# Side-chain swaps in an antibody Fv modelled against a lipocalin-like protein

A strand glutamate, met by a lysine, two arginines and a serine from the starting antibody, marked the site on the target, a lipocalin-like domain-containing protein from Bacteroidota. All structures and binding outcomes were computational estimates, and none was measured.

Target: MKKSFFSLPLLLAALSFTACKKDPTFEERIVGEWRSVNVKLNDNDVTSYFSLDLELQSDKDFKATLNTVNLVTGKSETTNPRGEWEADNASQEFDLTYSDTGETETYEVLEFTGEEMIVETLQGNDIIEITFERVDE

Starting Fv: VH: EVQLVQSGAEVKKPGESLKISCKGSGYTSDYVIMGWVRQMPGKGLEWMGFIKMRSLRTNYAPSFQGQVTISADKSISTAYLQWSSLKASDTAMYYCARHERGRKGSAYESWGQGTLVTVSS VL: DIQMTQSPSSLSASVGDRVTITCRASQSVSNKLAWYQQKPGKAPKLLIYAASSLQSGVPSRFSGSGSGTDFTLTISSLQPEDFATYYCQQSYEAPLTFGQGTKVEIK

Modelled complex:
């Protein structure tokens, strides 16, 4: 019975099993637009003096809008940093590498619900925690 | 020079607890991730989990979740691997390995010398 | 979990031979692939990271290639000190799984 040794249904069943959808990775899930809703500097709420809109694009480019207020002068400043980003699925961290300076900042994701992302980064000796909400559009 | 120095070999009986250590030196990065790797006698390398030395957050391989505890004291750059109740099947060499988060990828660039744990009645 | 399968499990070669070891991932790991060398009684040593980047202090006879699911470690001219077991490891997602190892013996 030569036909029984080359069963097509068994091969198709194996292919069907291997075609099951996999849950998206951390890297895939953080793609999108994020708006800061809370900013802490060394546990002090500084949201009134800092806001950050961050776009993590699927092509690994990022664009951001950073608004700051000088605490002494009261002057506002807006900058639009940009560059490339990369994530680490295992550690749930992402890096921003700035096009103008080549500098890299690492953000550890402390909590992630898909719609909210809480991140932490260091600036010298300062600890910055940012709560982002996903911009739905 | 980066160094990871592990605590000495251990001979234990089933049911005993154990905590082994891995002390790092020769680096100043805040973004160190310390991994633990098991090698059973005559077998290959098995990833057990890691700890982020900055945040102390951990990640475990499923087969080791609930079987061991990974912890650290970042003030002395030391990571720990701990069993509350050893089994004979825990007999193995245990390595710590260091990864620095950033542009170098996620490879273990530095390894401890290993701690041999022998569990026998 | 991502399974890593190395080929061959062992091989014997002469000094000066070109040696090729392959590693296959059960799903894409991008370039998040490392190669390690382990000699008997010693800790593993990093050779290659990010699939093809040579670690500092590693001889240039070692090279890595591939991306996605299929990766290769090549030793262009085997030396007596290269007698060891070689492991691949993916770091694309946890658990950070190793291949089962390839033992290289000198004839």
């Amino acid at each position: 019975m030569k036909k029984s040794f080359f069963s097509l249904p068994l091969l198709l069943a194996a292919l069907s099993f291997t075609a099951c959808k996999k849950d998206p990775t951390f890297e895939e899930r953080i793609v999108g637009e994020w708006r800061s809703v809370n900013v802490k500097l060394n546990d002090n709420d500084v949201t009134s003096y800092f806001s950050l809109d961050l776009e993590l694009q699927s092509d690994k480019d990022f664009k951001a809008t950073l608004n700051t207020v000088n605490l002494v002068t009261g002057k506002s400043e807006t900058t639009n940093p940009r560059g490339e980003w990369e994530a680490d699925n295992a550690s749930q961290e992402f890096d921003l590498t700035y096009s103008d300076t080549g500098e890299t900042e690492t953000y550890e994701v402390l909590e992630f619900t898909g719609e909210e992302m809480i991140v932490e980064t260091l600036q010298g000796n300062d600890i910055i925690e940012i709560t982002f909400e996903r911009v739905d559009e | 020079e980066v160094q990871l120095v592990q605590s000495g070999a251990e001979v234990k009986k089933p049911g005993e607890s154990l905590k082994i250590s891995c002390k790092g030196s020769g680096y100043t990065s805040d973004y160190v991730i310390m991994g633990w790797v098991r090698q059973m006698p005559g077998k290959g390398l098995e990833w057990m989990g890691f700890i982020k030395m900055r945040s102390l957050r951990t990640n475990y391989a499923p087969s080791f979740q609930g079987q061991v505890t990974i912890s650290a004291d970042k003030s002395i750059s030391t990571a720990y691997l701990q069993w509350s109740s050893l089994k004979a099947s825990d007999t193995a060499m245990y390595y710590c390995a260091r990864h620095e988060r950033g542009r170098k990828g996620s490879a273990y660039e530095s390894w401890g010398q290993g701690t041999l744990v022998t569990v026998s009645s | 979990d991502i399974q890593m399968t190395q080929s061959p499990s062992s091989l014997s070669a002469s000094v000066g031979d070109r040696v090729t070891i392959t590693c296959r991932a059960s799903q894409s790991v991008s370039n998040k692939l490392a190669w390690y060398q382990q000699k008997p009684g010693k800790a593993p040593k990093l050779l290659i990271y990010a699939a093809s980047s040579l670690q500092s202090g590693v001889p240039s006879r070692f090279s890595g290639s591939g991306s996605g699911t299929d990766f290769t470690l090549t030793i262009s001219s085997l030396q007596p000190e290269d007698f060891a077991t070689y492991y691949c490891q993916q770091s694309y997602e946890a658990p950070l799984t190793f291949g089962q190892g390839t033992k290289v013996e000198i004839k």

Numbering ran sequentially along each chain. Binder residues are labelled heavy or light, and all others belong to the target. Each mutant was compared with the template, the best design up to that point.

## 1. Heavy Arg54

Methionine in place of heavy Arg54, in CDR-H2, yielded a looser predicted binder. The arginine had formed salt bridges with Glu108 and Glu120 and rested against Leu122. Methionine kept only the leucine contact, suggesting that a nonpolar chain could not replace the charge. Elsewhere, light Glu93 lost its salt bridge to Lys22.

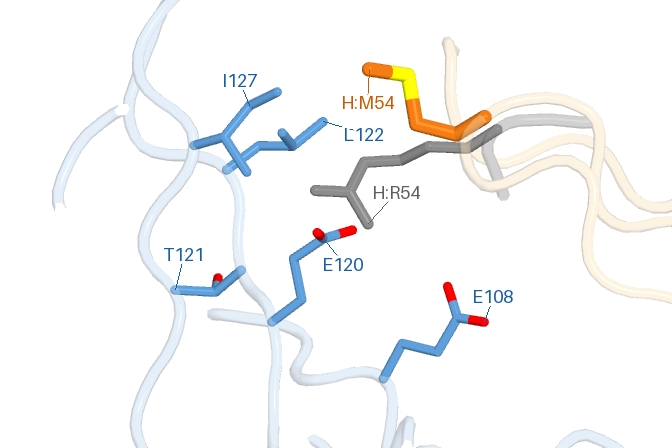
Methionine (orange) in place of heavy Arg54 (gray), with target Glu108, Glu120 and Leu122 (blue). The close-ups each come from a single predicted structure, whose polar contacts are dashed; only those that persist from model to model count as bonds in the text.

## 2. Heavy Arg101

With tyrosine in place of heavy Arg101, in CDR-H3, predicted binding was weaker. The arginine had paired with Asp88, Glu93 and Asp95 and hydrogen-bonded to the Glu93 backbone. The tyrosine could not be placed reliably, so its contacts were unknown. A bulky ring may have suited this acidic cluster poorly.

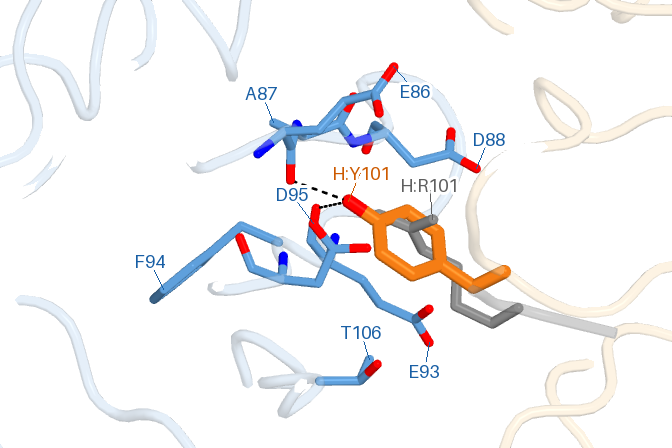
Tyrosine in place of heavy Arg101, with target Asp88, Glu93 and Asp95.

## 3. Heavy Arg101

Following the swap to serine in place of heavy Arg101, the complex showed essentially unchanged predicted binding, and the template was kept. The salt bridges disappeared, and heavy Arg57 lost its nonpolar contact with Leu110, but serine hydrogen-bonded to Ser91 and Glu93. A small polar group apparently compensated for the missing charge.

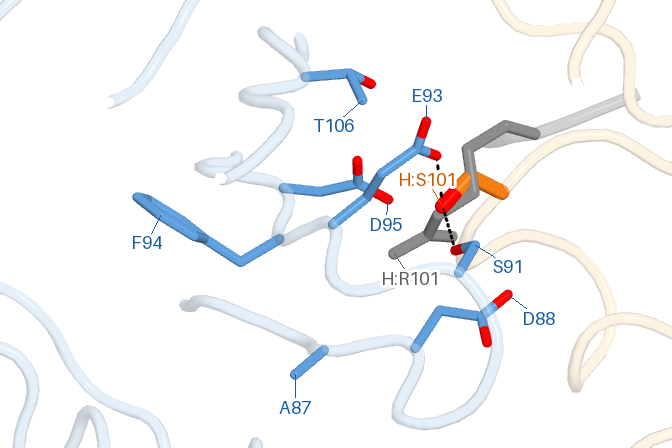
Serine in place of heavy Arg101, with target Asp88, Ser91, Glu93 and Asp95.

## 4. Light Tyr92

With arginine in place of light Tyr92, in CDR-L3, the Fv was expected to bind far worse. The tyrosine had lain against Thr25, with its backbone hydrogen-bonded to Asn89. The arginine's position was uncertain, leaving loss of the ring's packing as a tentative explanation.

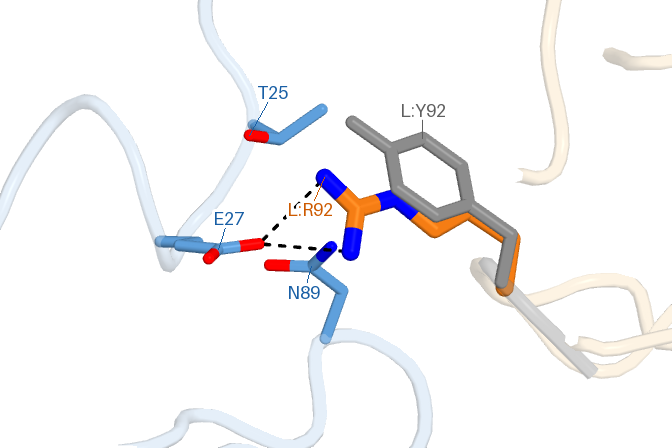
Arginine in place of light Tyr92, with target Thr25, Glu27 and Asn89.

## 5. Heavy Asp30 and Ser55

The mutant with proline in place of heavy Asp30 and isoleucine in place of heavy Ser55 was classified as affinity-enhancing in the predictions and became the template. In CDR-H1, proline touched Leu122 as aspartate had. In CDR-H2, isoleucine traded serine's hydrogen bond to Glu108 for packing against Glu108 and Leu110. Heavy Lys52 also gained contact with Glu93. Added nonpolar contact or one less negative charge near an acidic surface could have helped, but neither swap was tested alone.

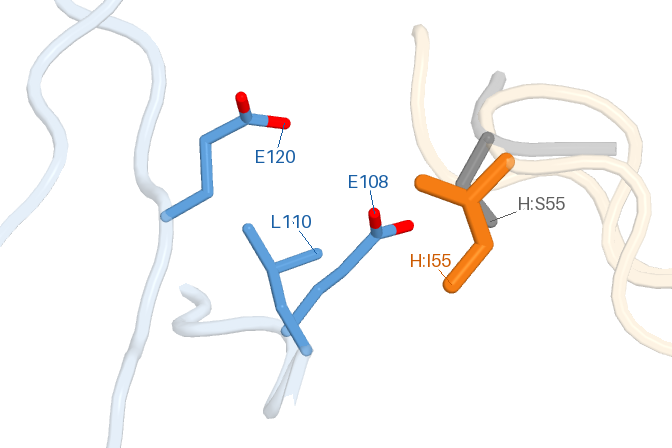
Isoleucine in place of heavy Ser55, with target Glu108, Leu110 and Glu120.

## 6. Heavy Arg57

Serine was put in place of heavy Arg57, in CDR-H2. The predicted outcome was no real change, and the template stood. The arginine had hydrogen-bonded to the backbone of Val109 and Leu110 and leaned on Leu110, whereas serine made no lasting contact. The arginine therefore seemed to offer little net benefit.

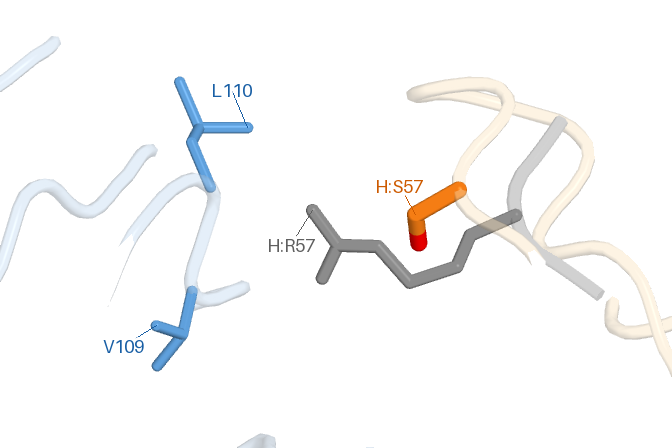
Serine in place of heavy Arg57, with target Val109 and Leu110.

## 7. Heavy Arg54

Isoleucine in place of heavy Arg54 gave a looser binder in the model. It only grazed Glu108 and Glu120, and both salt bridges and the Leu122 contact were gone. As with methionine, the glutamates were left facing a side chain that could not pair with them.

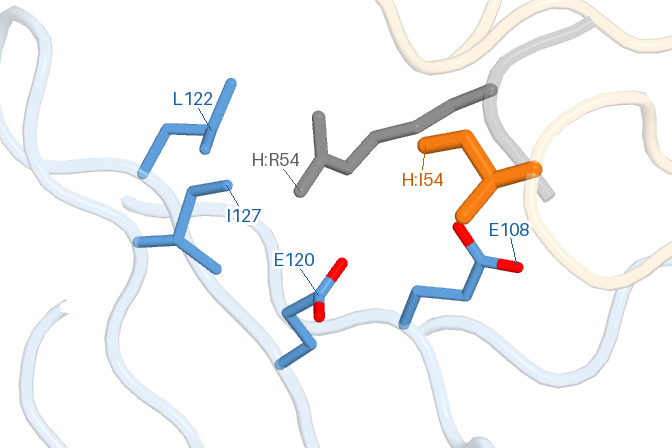
Isoleucine in place of heavy Arg54, with target Glu108, Glu120 and Leu122.

## 8. Heavy Phe50 and Arg103

With isoleucine in place of heavy Phe50 and glutamine in place of heavy Arg103, computed binding was about the same, and neither swap was retained. In CDR-H2, isoleucine covered Ala90 and Ser91 as phenylalanine had, while heavy Ile33 gained contact with Ser91 and light Leu96 with Ala90, perhaps making up for the smaller side chain. In CDR-H3, the arginine had only skimmed Thr97 and Thr104, and glutamine found no stable partner.

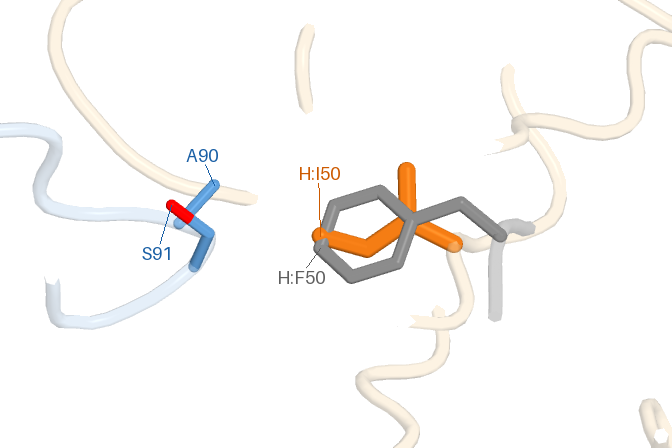
Isoleucine in place of heavy Phe50, with target Ala90 and Ser91.

## 9. Light Gln27

After asparagine was put in place of light Gln27, in CDR-L1, modelled binding was largely unchanged, and the template was kept. The shorter amide lost a marginal contact with Lys22, which had probably contributed little.

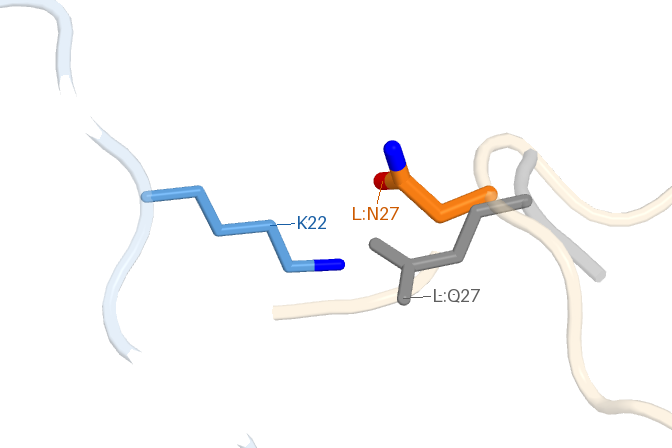
Asparagine in place of light Gln27, with target Lys22.

## 10. Heavy Arg101

With lysine in place of heavy Arg101, the Fv was predicted to bind better, and this mutant became the template. The arginine had by then been bridging Asp88 and Asp95 while resting against Glu93. Lysine paired with Glu93 and Asp95 and lay against Glu93 and Thr106. Since serine had matched arginine, charge alone was an unlikely explanation. Lysine's slimmer tip may have fitted the cluster better.

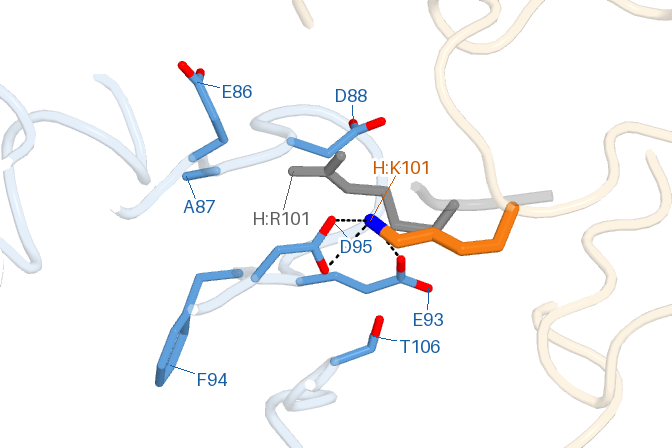
Lysine in place of heavy Arg101, with target Asp88, Glu93, Asp95 and Thr106.

## 11. Heavy Thr28

The mutant with isoleucine in place of heavy Thr28 was classed as affinity-neutral by prediction and was not carried forward. Neither side chain at this CDR-H1 position made a persistent contact with the target.

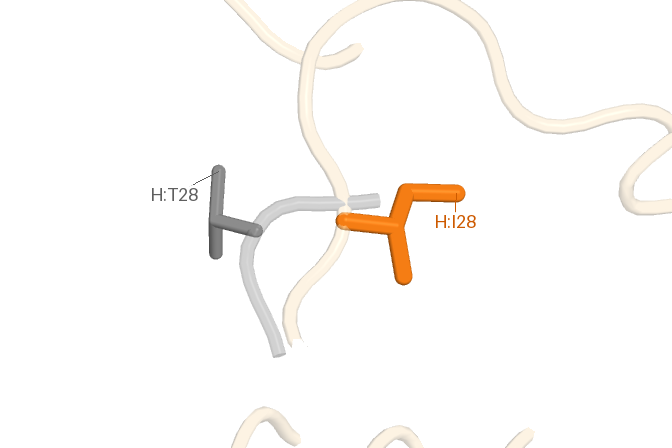
Isoleucine in place of heavy Thr28, with no target residue near enough to be drawn.

## 12. Heavy Pro30

Phenylalanine was put in place of heavy Pro30, and the computed outcome was a steep decline. The ring still touched Leu122, but heavy Arg54 lost its Glu108 salt bridge and its Leu122 contact, and heavy Ile55 came away from Leu110. The larger residue probably crowded CDR-H2 out of position.

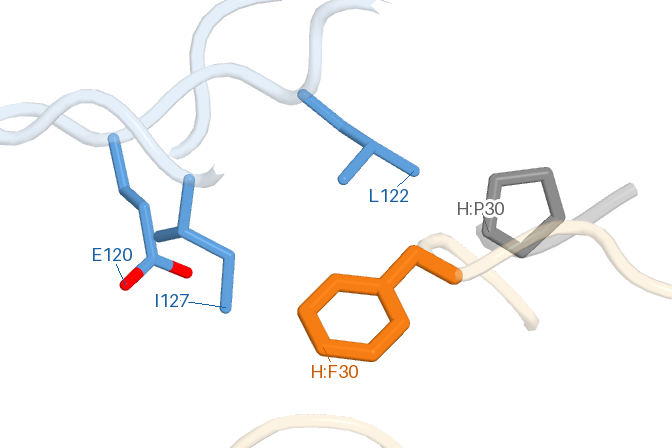
Phenylalanine in place of heavy Pro30, with target Glu120, Leu122 and Ile127.

## 13. Light Tyr92

Valine in place of light Tyr92 produced a much looser predicted binder. The Thr25 contact and the backbone hydrogen bond to Asn89 were lost, and valine merely brushed Asn89 and Ala90. Together with the arginine mutant, this suggested that the broad ring helped to seat CDR-L3.

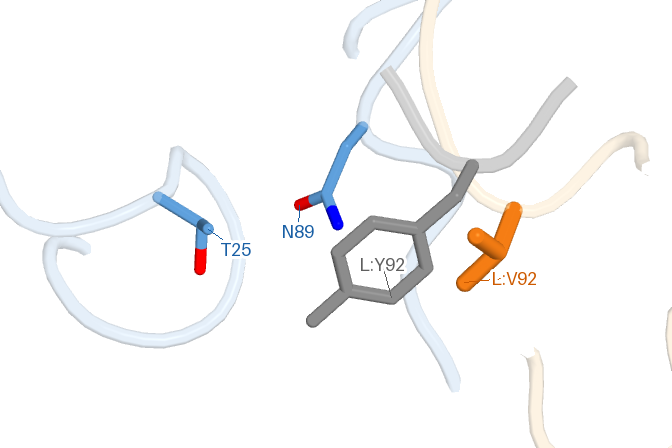
Valine in place of light Tyr92, with target Thr25 and Asn89.

## 14. Heavy Arg54

With histidine in place of heavy Arg54, predicted binding was far weaker. A hydrogen bond to Glu120 replaced both salt bridges and the Leu122 contact, and heavy Lys101 also lost its pairing with Glu93 and Asp95. Short and mostly uncharged, histidine apparently could not span the two glutamates.

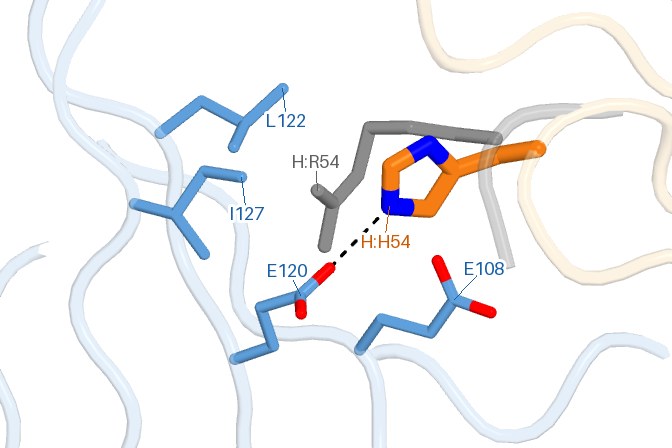
Histidine in place of heavy Arg54, with target Glu108, Glu120 and Leu122.

## 15. Light Ala94

Following the swap to lysine in place of light Ala94, in CDR-L3, the complex showed impaired binding in the model. Lysine made fuller contact with Ala90, which alanine had scarcely reached, but formed no salt bridge. The contacts did not explain the decline.

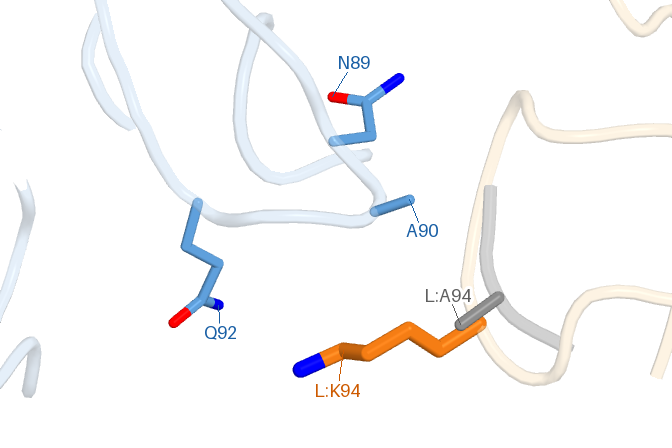
Lysine in place of light Ala94, with target Asn89, Ala90 and Gln92.

## 16. Heavy Arg57

With isoleucine in place of heavy Arg57, the Fv was expected to bind better, and the swap was adopted. Isoleucine gave up the hydrogen bonds to the Val109 and Leu110 backbone but stayed against Leu110. Because serine had brought no gain, the benefit probably came from a compact hydrophobic group covering that leucine.

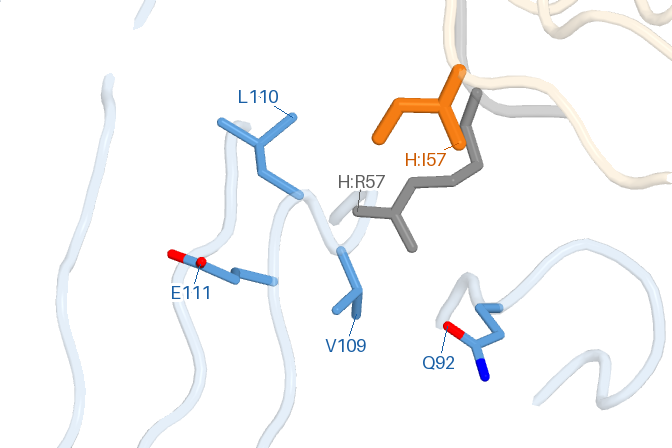
Isoleucine in place of heavy Arg57, with target Val109, Leu110 and Glu111.

## The final design and what the target favored

The best design carried heavy Pro30, Ile55, Ile57 and Lys101, with the light chain unchanged. It was predicted to bind far better than the starting Fv, through a confidently modelled interface.

Final Fv: VH: EVQLVQSGAEVKKPGESLKISCKGSGYTSPYVIMGWVRQMPGKGLEWMGFIKMRILITNYAPSFQGQVTISADKSISTAYLQWSSLKASDTAMYYCARHEKGRKGSAYESWGQGTLVTVSS VL: DIQMTQSPSSLSASVGDRVTITCRASQSVSNKLAWYQQKPGKAPKLLIYAASSLQSGVPSRFSGSGSGTDFTLTISSLQPEDFATYYCQQSYEAPLTFGQGTKVEIK

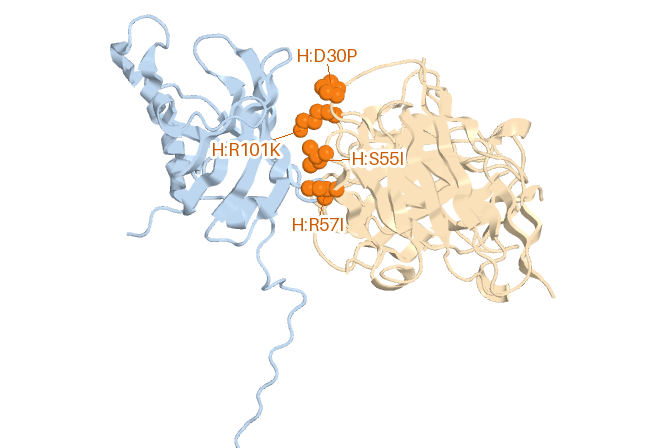
The final complex, with the target pale blue, the binder pale orange and side chains that differ from the start as orange spheres.

The predictions favored well-fitted positive charges over the acidic strands: arginine at heavy 54 for Glu108 and Glu120, and lysine at heavy 101 for Glu93 and Asp95. Heavy Lys52, never varied, bridged Glu93 and Glu108. Around the target's leucines they favored compact nonpolar residues, with isoleucine at heavy 57 against Leu110 and, as a pair, isoleucine at heavy 55 against Leu110 and proline at heavy 30 against Leu122. At light 92 they favored tyrosine against Thr25.

They disfavored every tested replacement of heavy Arg54 or light Tyr92, aromatic bulk at heavy 30 or 101, and lysine at light 94. Even on this acidic target, a positive charge appeared most useful where it was positioned to meet a carboxylate.